# Mutating a minibinder against an acyl-CoA thioester hydrolase

The target is an acyl-CoA thioester hydrolase from Actinomycetes.

Target sequence: MAAQWSAPVRYVECDQQGVVFNGHFLTWADEASNVWWAAHGLAWDELVARGVEPVVKASSLEWSASARWGDTVTVDAETEKVGRTSVTVRFTVRVGERVCCLVRNTYVCAADGRSVPWPDDVRARLAEG

Starting binder: MIRLQISPDKTATVSVSDRDGEEIERIDVTMNSDDYDEDRRLIFDAANEAGDVYADAIRREAS

Here is the predicted structure of the unmutated complex.
């Protein structure tokens, strides 16, 4: 199951040529990540109730095409890998069929500033895809 | 192409490559784990700077 976030490009997100500032792709991936967590039933309050929080351990982004004012961006989030203490999620930012940016975030399960294993019920939900 | 890599040691590297795959710029950011919002701002700014560098490089290749 893919989680999806979508929004029109706003004028304030663009330079004077109408081209989106690259930093906003990070913001759009974060918006999609919130949708992805919620789709797994693991929004922030669910994780806090279990005494853990996800922390970004590593992130990689590859920008390959621009988005412009007037475009609508769509971000698809897909679980790529589930580990004992981590999960990697791939976000694909598109305008129509054109892939603009690929983002991979690796989250670690943290408690008290330390990496810990996902609680079993959380890990089971992450594995559902 | 612009690639961002965020490492577990709270460093981030933004690299800009031309169309031939040669690295033409590298921006290193050191983050503070105690200030999440500031870390996000630093990454946001570095991504924008990389975009400017890439756009300039593409214009030179087209001239």
């Amino acid at each position: 199951m893919a989680a999806q976030w979508s929004a029109p490009v706003r004028y304030v997100e663009c330079d004077q040529q109408g081209v989106v500032f690259n930093g906003h792709f990070l913001t759009w991936a974060d918006e999609a990540s919130n949708v992805w967590w919620a789709a797994h039933g693991l929004a922030w309050d669910e994780l806090v109730a279990r005494g853990v929080e996800p922390v970004v351990k590593a992130s990689s982004l590859e920008w390959s095409a621009s988005a412009r004012w007037g475009d609508t961006v769509t971000v698809d989030a897909e679980t790529e890998k589930v580990g004992r203490t981590s999960v990697t999620v791939r976000f694909t930012v598109r305008v129509g069929e054109r892939v603009c940016c690929l983002v991979r975030n690796t989250y670690v399960c943290a408690a008290d500033g330390r990496s810990v294993p996902w609680p079993d019920d959380v890990r089971a939900r992450l594995a559902e895809g | 192409m612009i690639r961002l890599q965020i490492s577990p040691d709270k460093t981030a590297t933004v690299s800009v490559s031309d169309r031939d795959g040669e690295e033409i710029e590298r921006i290193d950011v050191t983050m503070n784990s105690d200030d999440y919002d500031e870390d996000r701002r630093l990454i946001f700014d570095a991504a924008n700077e990389a975009g400017d560098v890439y756009a300039d490089a593409i214009r030179r290749e087209a001239s």

All structures and binding changes described here are computed predictions, not experimental observations.

## 1. Leu4Val/Phe44Ile

The starting binder has no reliable pose, so its contacts are unknown. What comes of shrinking two of its hydrophobic side chains?

Prediction: The candidate scores level with the start and still finds no settled position. The start remains the running best.

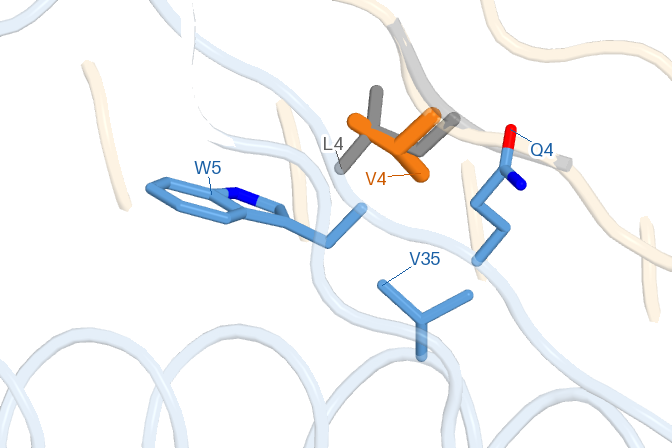
Leu4Val near target Gln4, Trp5 and Val35, with the old binder laid onto the new pose (old side chain gray, new orange, target blue). Here and below, any dashes link polar atoms that lie close in one sampled model; the text follows the consensus of the predictions, so the two can differ.

## 2. Arg3Thr/Arg40Glu

Neither binder arginine has a known partner yet. What if one becomes neutral and the other acidic?

Prediction: The calculation disfavors the pair. Without a dependable pose, contacts cannot explain why.

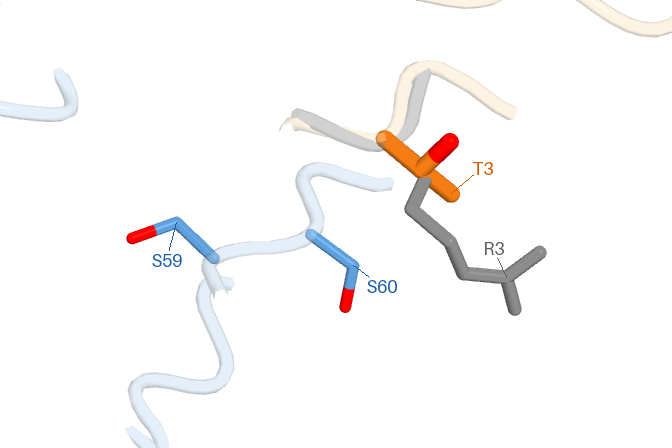
Arg3Thr near target Ser59 and Ser60, with the old binder laid onto the new pose.

## 3. Ser7Asn/Asp39Asn

These binder positions lie in the first strand and the helix, also without known partners. What do two asparagines do?

Prediction: This candidate scores far above the start and becomes the running best. A credible pose appears, yet Asn7 only grazes target Lys57 and Asn39 makes no lasting contact, leaving the gain unexplained.

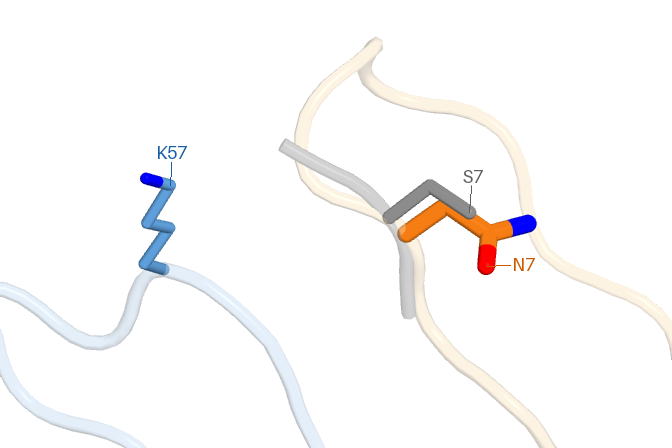
Ser7Asn beside target Lys57.

## 4. Ile2Met/Tyr54Phe/Ala57Val/Ile58Leu

Binder Ile2 rests against target Trp63 and shares a backbone hydrogen bond with it. The three helix residues have no steady partners. How does this hydrophobic reshuffle fare?

Prediction: The predicted effect is positive, giving a new running best. Met2 keeps Ile2's contacts and also reaches target Asn22. Phe54 lies against target Trp63, Ser64 and Ala65, and Leu58 against Ala65 and Ser66, while Val57 stays unengaged. Broader packing probably helps, though no mutation can be credited alone. Binder Asp52 also ends up near target Asp15.

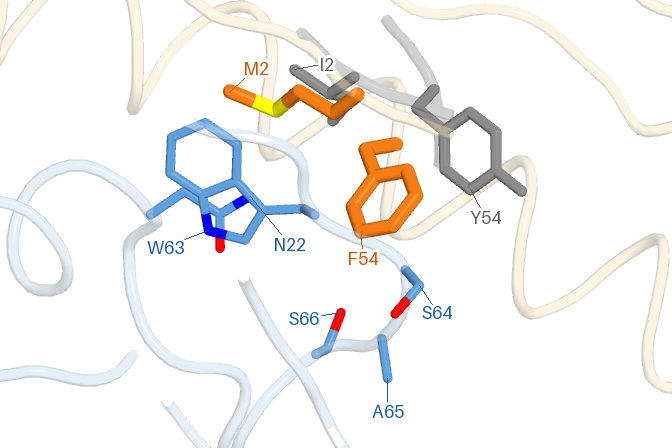
Ile2Met and Tyr54Phe with target Asn22, Trp63, Ser64, Ala65 and Ser66.

## 5. Ala47Asn/Asp52Asn

Binder Ala47 brushes target Asn22, Gly23 and Leu26, while Asp52 sits near the like charge of target Asp15. Do amides suit these positions?

Prediction: The calculation strongly disfavors them. Asn47 presses against target Asn22, Gly23 and Trp63, and binder Arg40 loses its salt bridge to target Asp30. Asn52 removes the charge pairing, but crowding at position 47 may outweigh that relief.

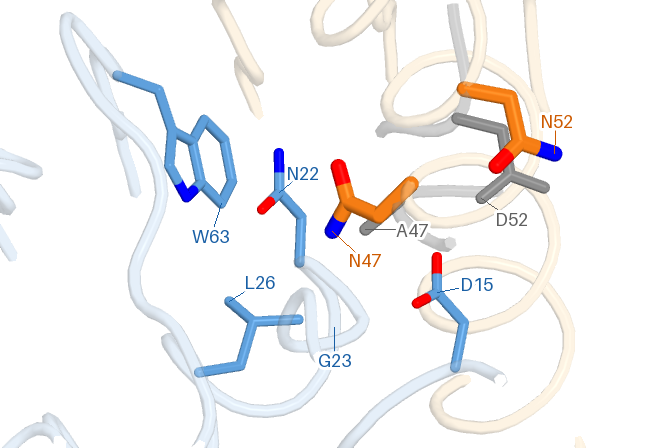
Ala47Asn and Asp52Asn with target Asp15, Asn22, Gly23, Leu26 and Trp63.

## 6. Met2Ile/Thr13Val/Asn39Asp/Phe54His

Binder Met2 and Phe54 both touch target Trp63, whereas Thr13 and Asn39 have no steady partners. What happens when all four change?

Prediction: The candidate scores below the running best. Ile2 no longer reaches target Asn22, the more polar His54 makes no stable contact, and binder Leu58 slips off target Ala65. Thinner packing is the likely cost.

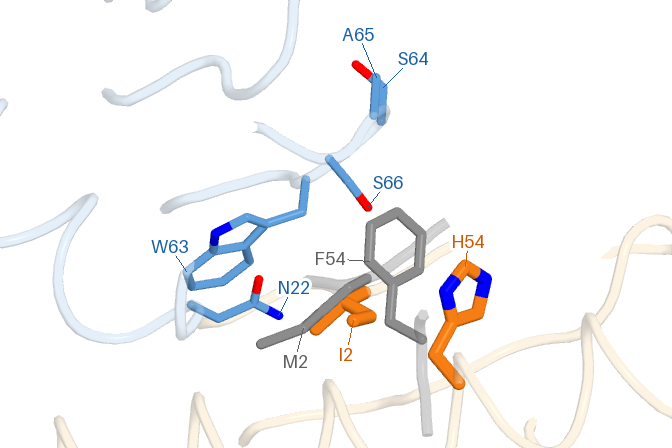
Met2Ile and Phe54His with target Asn22, Trp63, Ser64, Ala65 and Ser66.

## 7. Ile24Val/Asp52Gly

Binder Ile24, in the third strand, has no steady contact, and Asp52 still lies near target Asp15. What does trimming both do?

Prediction: The pair is expected to enhance affinity and joins the running best. Neither new residue engages the target. Glycine plausibly relieves charge repulsion, this time with Ala47 intact, though Val24 may contribute.

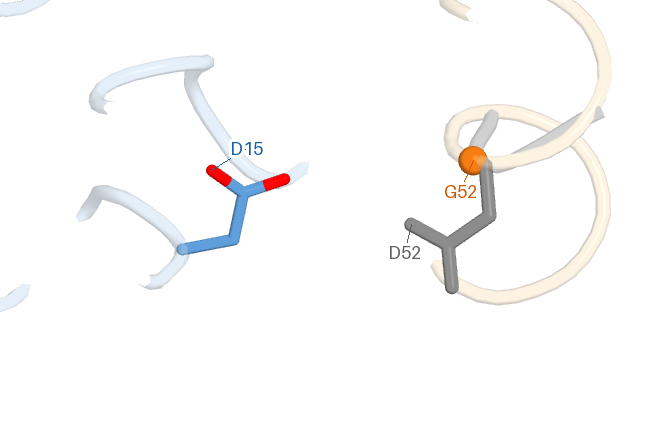
Asp52Gly near target Asp15.

## 8. Tyr36Pro/Glu49Arg

Neither of these binder helix residues holds on to the target. Do a proline and a charge reversal matter?

Prediction: The score is essentially unchanged, so neither is kept. Both positions stay unengaged. Binder Arg40 loses its salt bridge to target Asp30, suggesting that this bridge is dispensable.

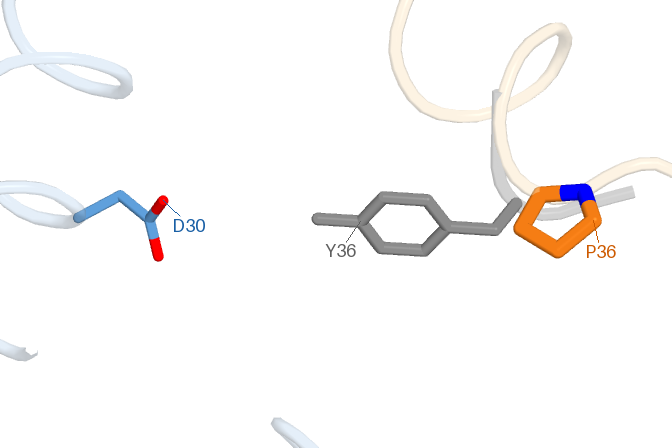
Tyr36Pro with target Asp30.

## 9. Ser15Thr/Glu25Phe

Binder Ser15 and Glu25, in the second and third strands, lack target partners. What does extra bulk bring?

Prediction: The predicted effect is neutral, probably because neither replacement reaches the target. The running best stands.

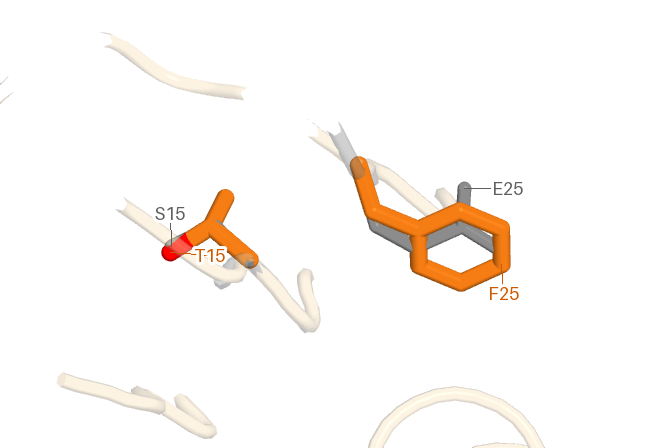
Ser15Thr and Glu25Phe, with no target residue close enough to draw.

## 10. Lys10Arg/Asp37Ala

Binder Lys10, in the second strand, and Asp37, in the helix, make no lasting contacts. What if one positive group replaces another and an acid goes?

Prediction: The calculation has no clear preference, and the pair is dropped. Neither new side chain finds a partner.

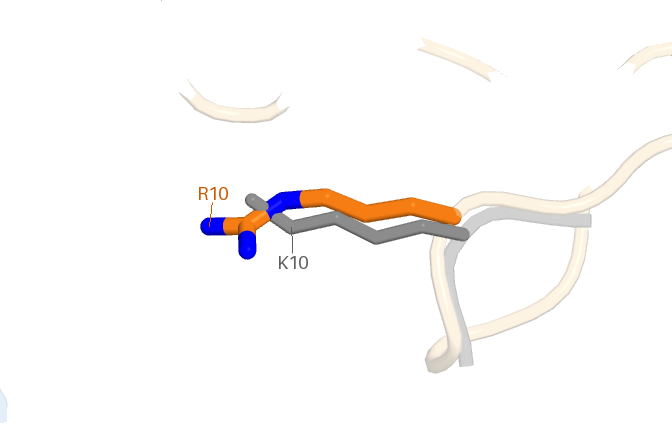
Lys10Arg, with no target residue close enough to draw.

## 11. Ser15Thr/Asp37Ala

Both mutations have appeared before, at binder positions without target contacts. How do they behave together?

Prediction: They score about the same as the running best, which stays. Neither gains a contact, and binder Met1 leaves target Glu62 at no evident cost.

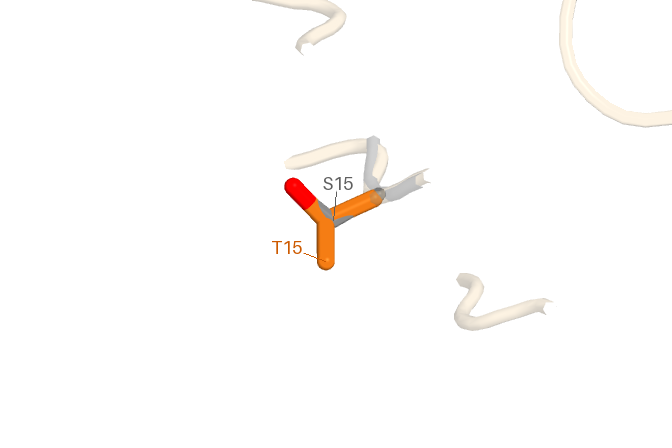
Ser15Thr, with no target residue close enough to draw.

## 12. Met2Phe/Arg40Asn/Ala47Tyr/Asn48Ser

Binder Met2 touches target Asn22 and Trp63, Arg40 pairs with Asp30, and Ala47 skims the target helix. Binder Asn48 rests on target Phe21 and hydrogen-bonds to the Gly23 backbone. What follows from replacing them all?

Prediction: The predicted effect is strongly negative, and no reliable pose remains. The new rings may be too bulky, but the loss of Asn48's hydrogen bond could also matter.

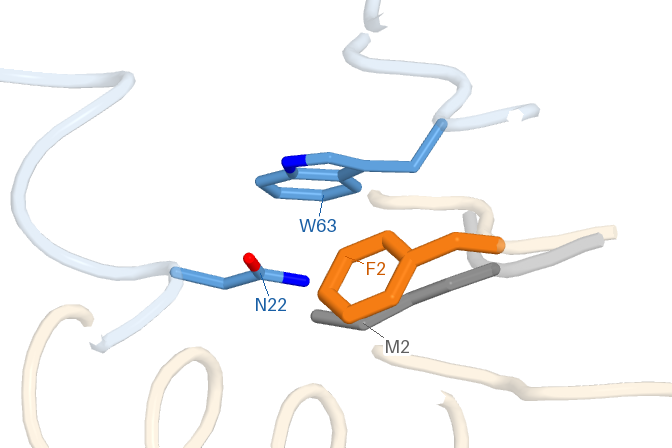
Met2Phe near target Asn22 and Trp63, with the variant laid onto the earlier design's pose.

## 13. Asn7Leu/Arg40Leu/Ala47Leu/Asn48His

Binder Asn7 grazes target Lys57, while Arg40, Ala47 and Asn48 line up along the target helix. How do three leucines and a histidine compare?

Prediction: They score far below the running best. Leu7 still only grazes Lys57. Leu47 meets target Phe21 and Trp63, and His48 keeps Phe21, but the Gly23 hydrogen bond and Asp30 salt bridge vanish. Binder Phe44 trades target His24 for Phe21, and binder Gln5 lets go of target Ser59 and Ser60. Bulk at position 47 may be displacing the binder.

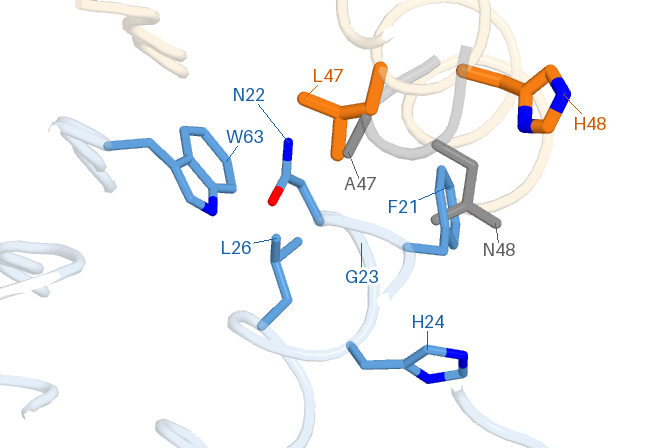
Ala47Leu and Asn48His with target Phe21, Asn22, Gly23, His24, Leu26 and Trp63.

## 14. Met1Leu/Met2Phe

Binder Met1 lies against target Glu62, and Met2 against Asn22 and Trp63. Can other hydrophobic residues stand in?

Prediction: The swap is expected to reduce affinity sharply, and the pose becomes uncertain. Since Met1's contact seemed expendable in candidate 11, the rigid ring of Phe2 is the likelier cause.

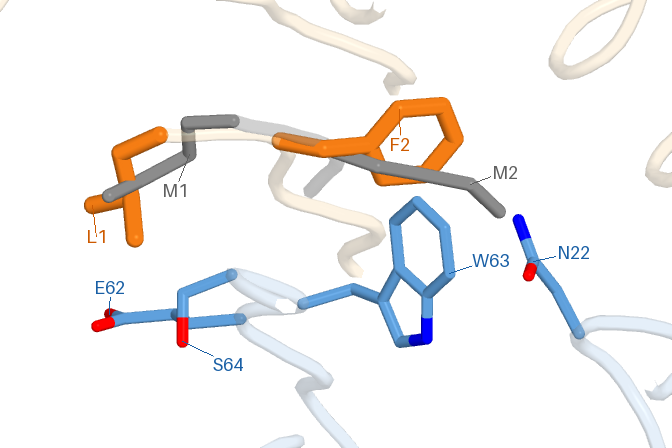
Met1Leu and Met2Phe with target Asn22, Glu62, Trp63 and Ser64.

## 15. Met2Ile/Arg59Glu

Binder Met2 spans target Asn22 and Trp63, and Arg59 hydrogen-bonds to target Gln17. What do a branched side chain and an acid do here?

Prediction: The candidate is heavily disfavored by the calculation. Ile2 keeps Trp63 but misses Asn22, and Glu59 loses Gln17. Binder Gln5 and Leu58 also shed packing contacts. Either mutation could be loosening the interface.

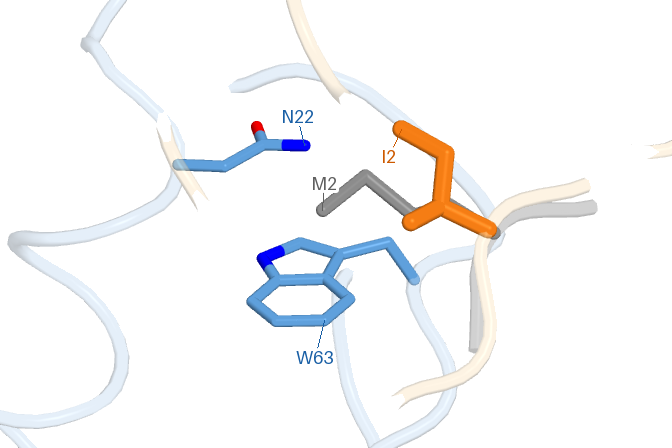
Met2Ile with target Asn22 and Trp63.

## 16. Met2Ile/Asn48Thr

Binder Met2 and Asn48 together touch target Phe21, Asn22, Gly23 and Trp63. How do two beta-branched residues fare?

Prediction: The score falls far below the running best, with no trustworthy pose. Ile2 has allowed a pose before, so suspicion falls on Thr48, perhaps too short to reach Gly23, or on the combination.

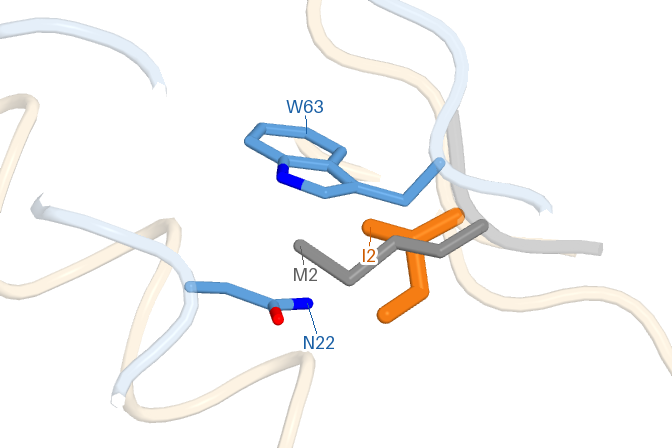
Met2Ile near target Asn22 and Trp63.

## 17. Met2Phe/Phe44Tyr

Binder Met2 sits against target Asn22 and Trp63, and Phe44 against Gly23 and His24. What does adding a ring to one and a hydroxyl to the other do?

Prediction: The predicted effect is a large negative one. As in every candidate with Phe2, the pose is lost, which suggests a poor fit there and leaves Tyr44's role unknown.

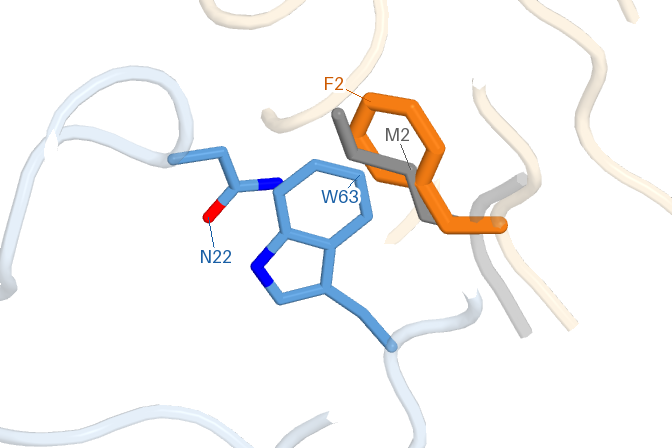
Met2Phe near target Asn22 and Trp63.

## 18. Ile6Tyr/Gly51Ser

Binder Ile6 touches target Ser59 and pairs with its backbone, while Gly51 just brushes target Asn22. What do larger side chains bring?

Prediction: The calculation rates this about even, and it is not kept. Tyr6 extends to target Lys57 and Ala58, and Ser51 hydrogen-bonds to the Asn22 backbone. However, binder Arg3 and Leu4 lose packing on target Glu62 and Leu26, respectively, and Gln5 loses its hydrogen bond to Ser59. Gains and losses may cancel.

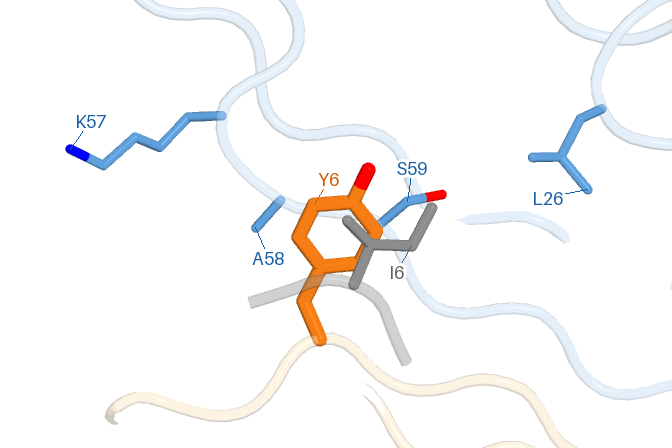
Ile6Tyr with target Leu26, Lys57, Ala58 and Ser59.

## What the predictions favor

Candidate 7 is the overall best, scoring far above the start with a confidently modelled interface.

Final binder: MMRLQINPDKTATVSVSDRDGEEVERIDVTMNSDDYDENRRLIFDAANEAGGVFADVLRREAS

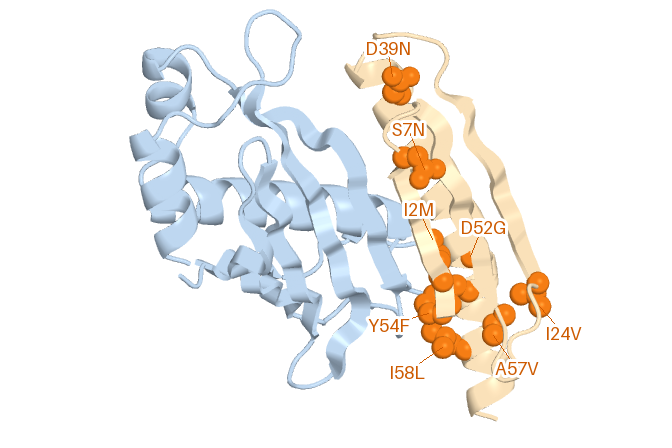
The final complex, with the target pale blue, the binder pale orange and side chains that differ from the start as orange spheres.

The predictions favor a binder strand that pairs with the target's, through backbone hydrogen bonds from Met2, Leu4 and Ile6 to target Trp63, Leu61 and Ser59. Hydrophobic side chains suit these positions, and position 2 appears to prefer long, flexible methionine to isoleucine or phenylalanine. Binder Arg3 adds a salt bridge to target Glu62.

On the binder helix, the favored arrangement has Phe44 against target Gly23 and His24, a small residue at 47, and an amide at 48 bonding to the Gly23 backbone. Hydrophobic Phe54 and Leu58 cover the target's Trp63 to Ala65 stretch, and Arg59 reaches target Gln17. The Arg40 salt bridge seems less important.

The calculations argue against bulk at binder position 47, histidine at 54, and acids at 52 or 59, while mutations away from the interface mostly change little. Because every candidate combines mutations, each single-position preference remains an inference.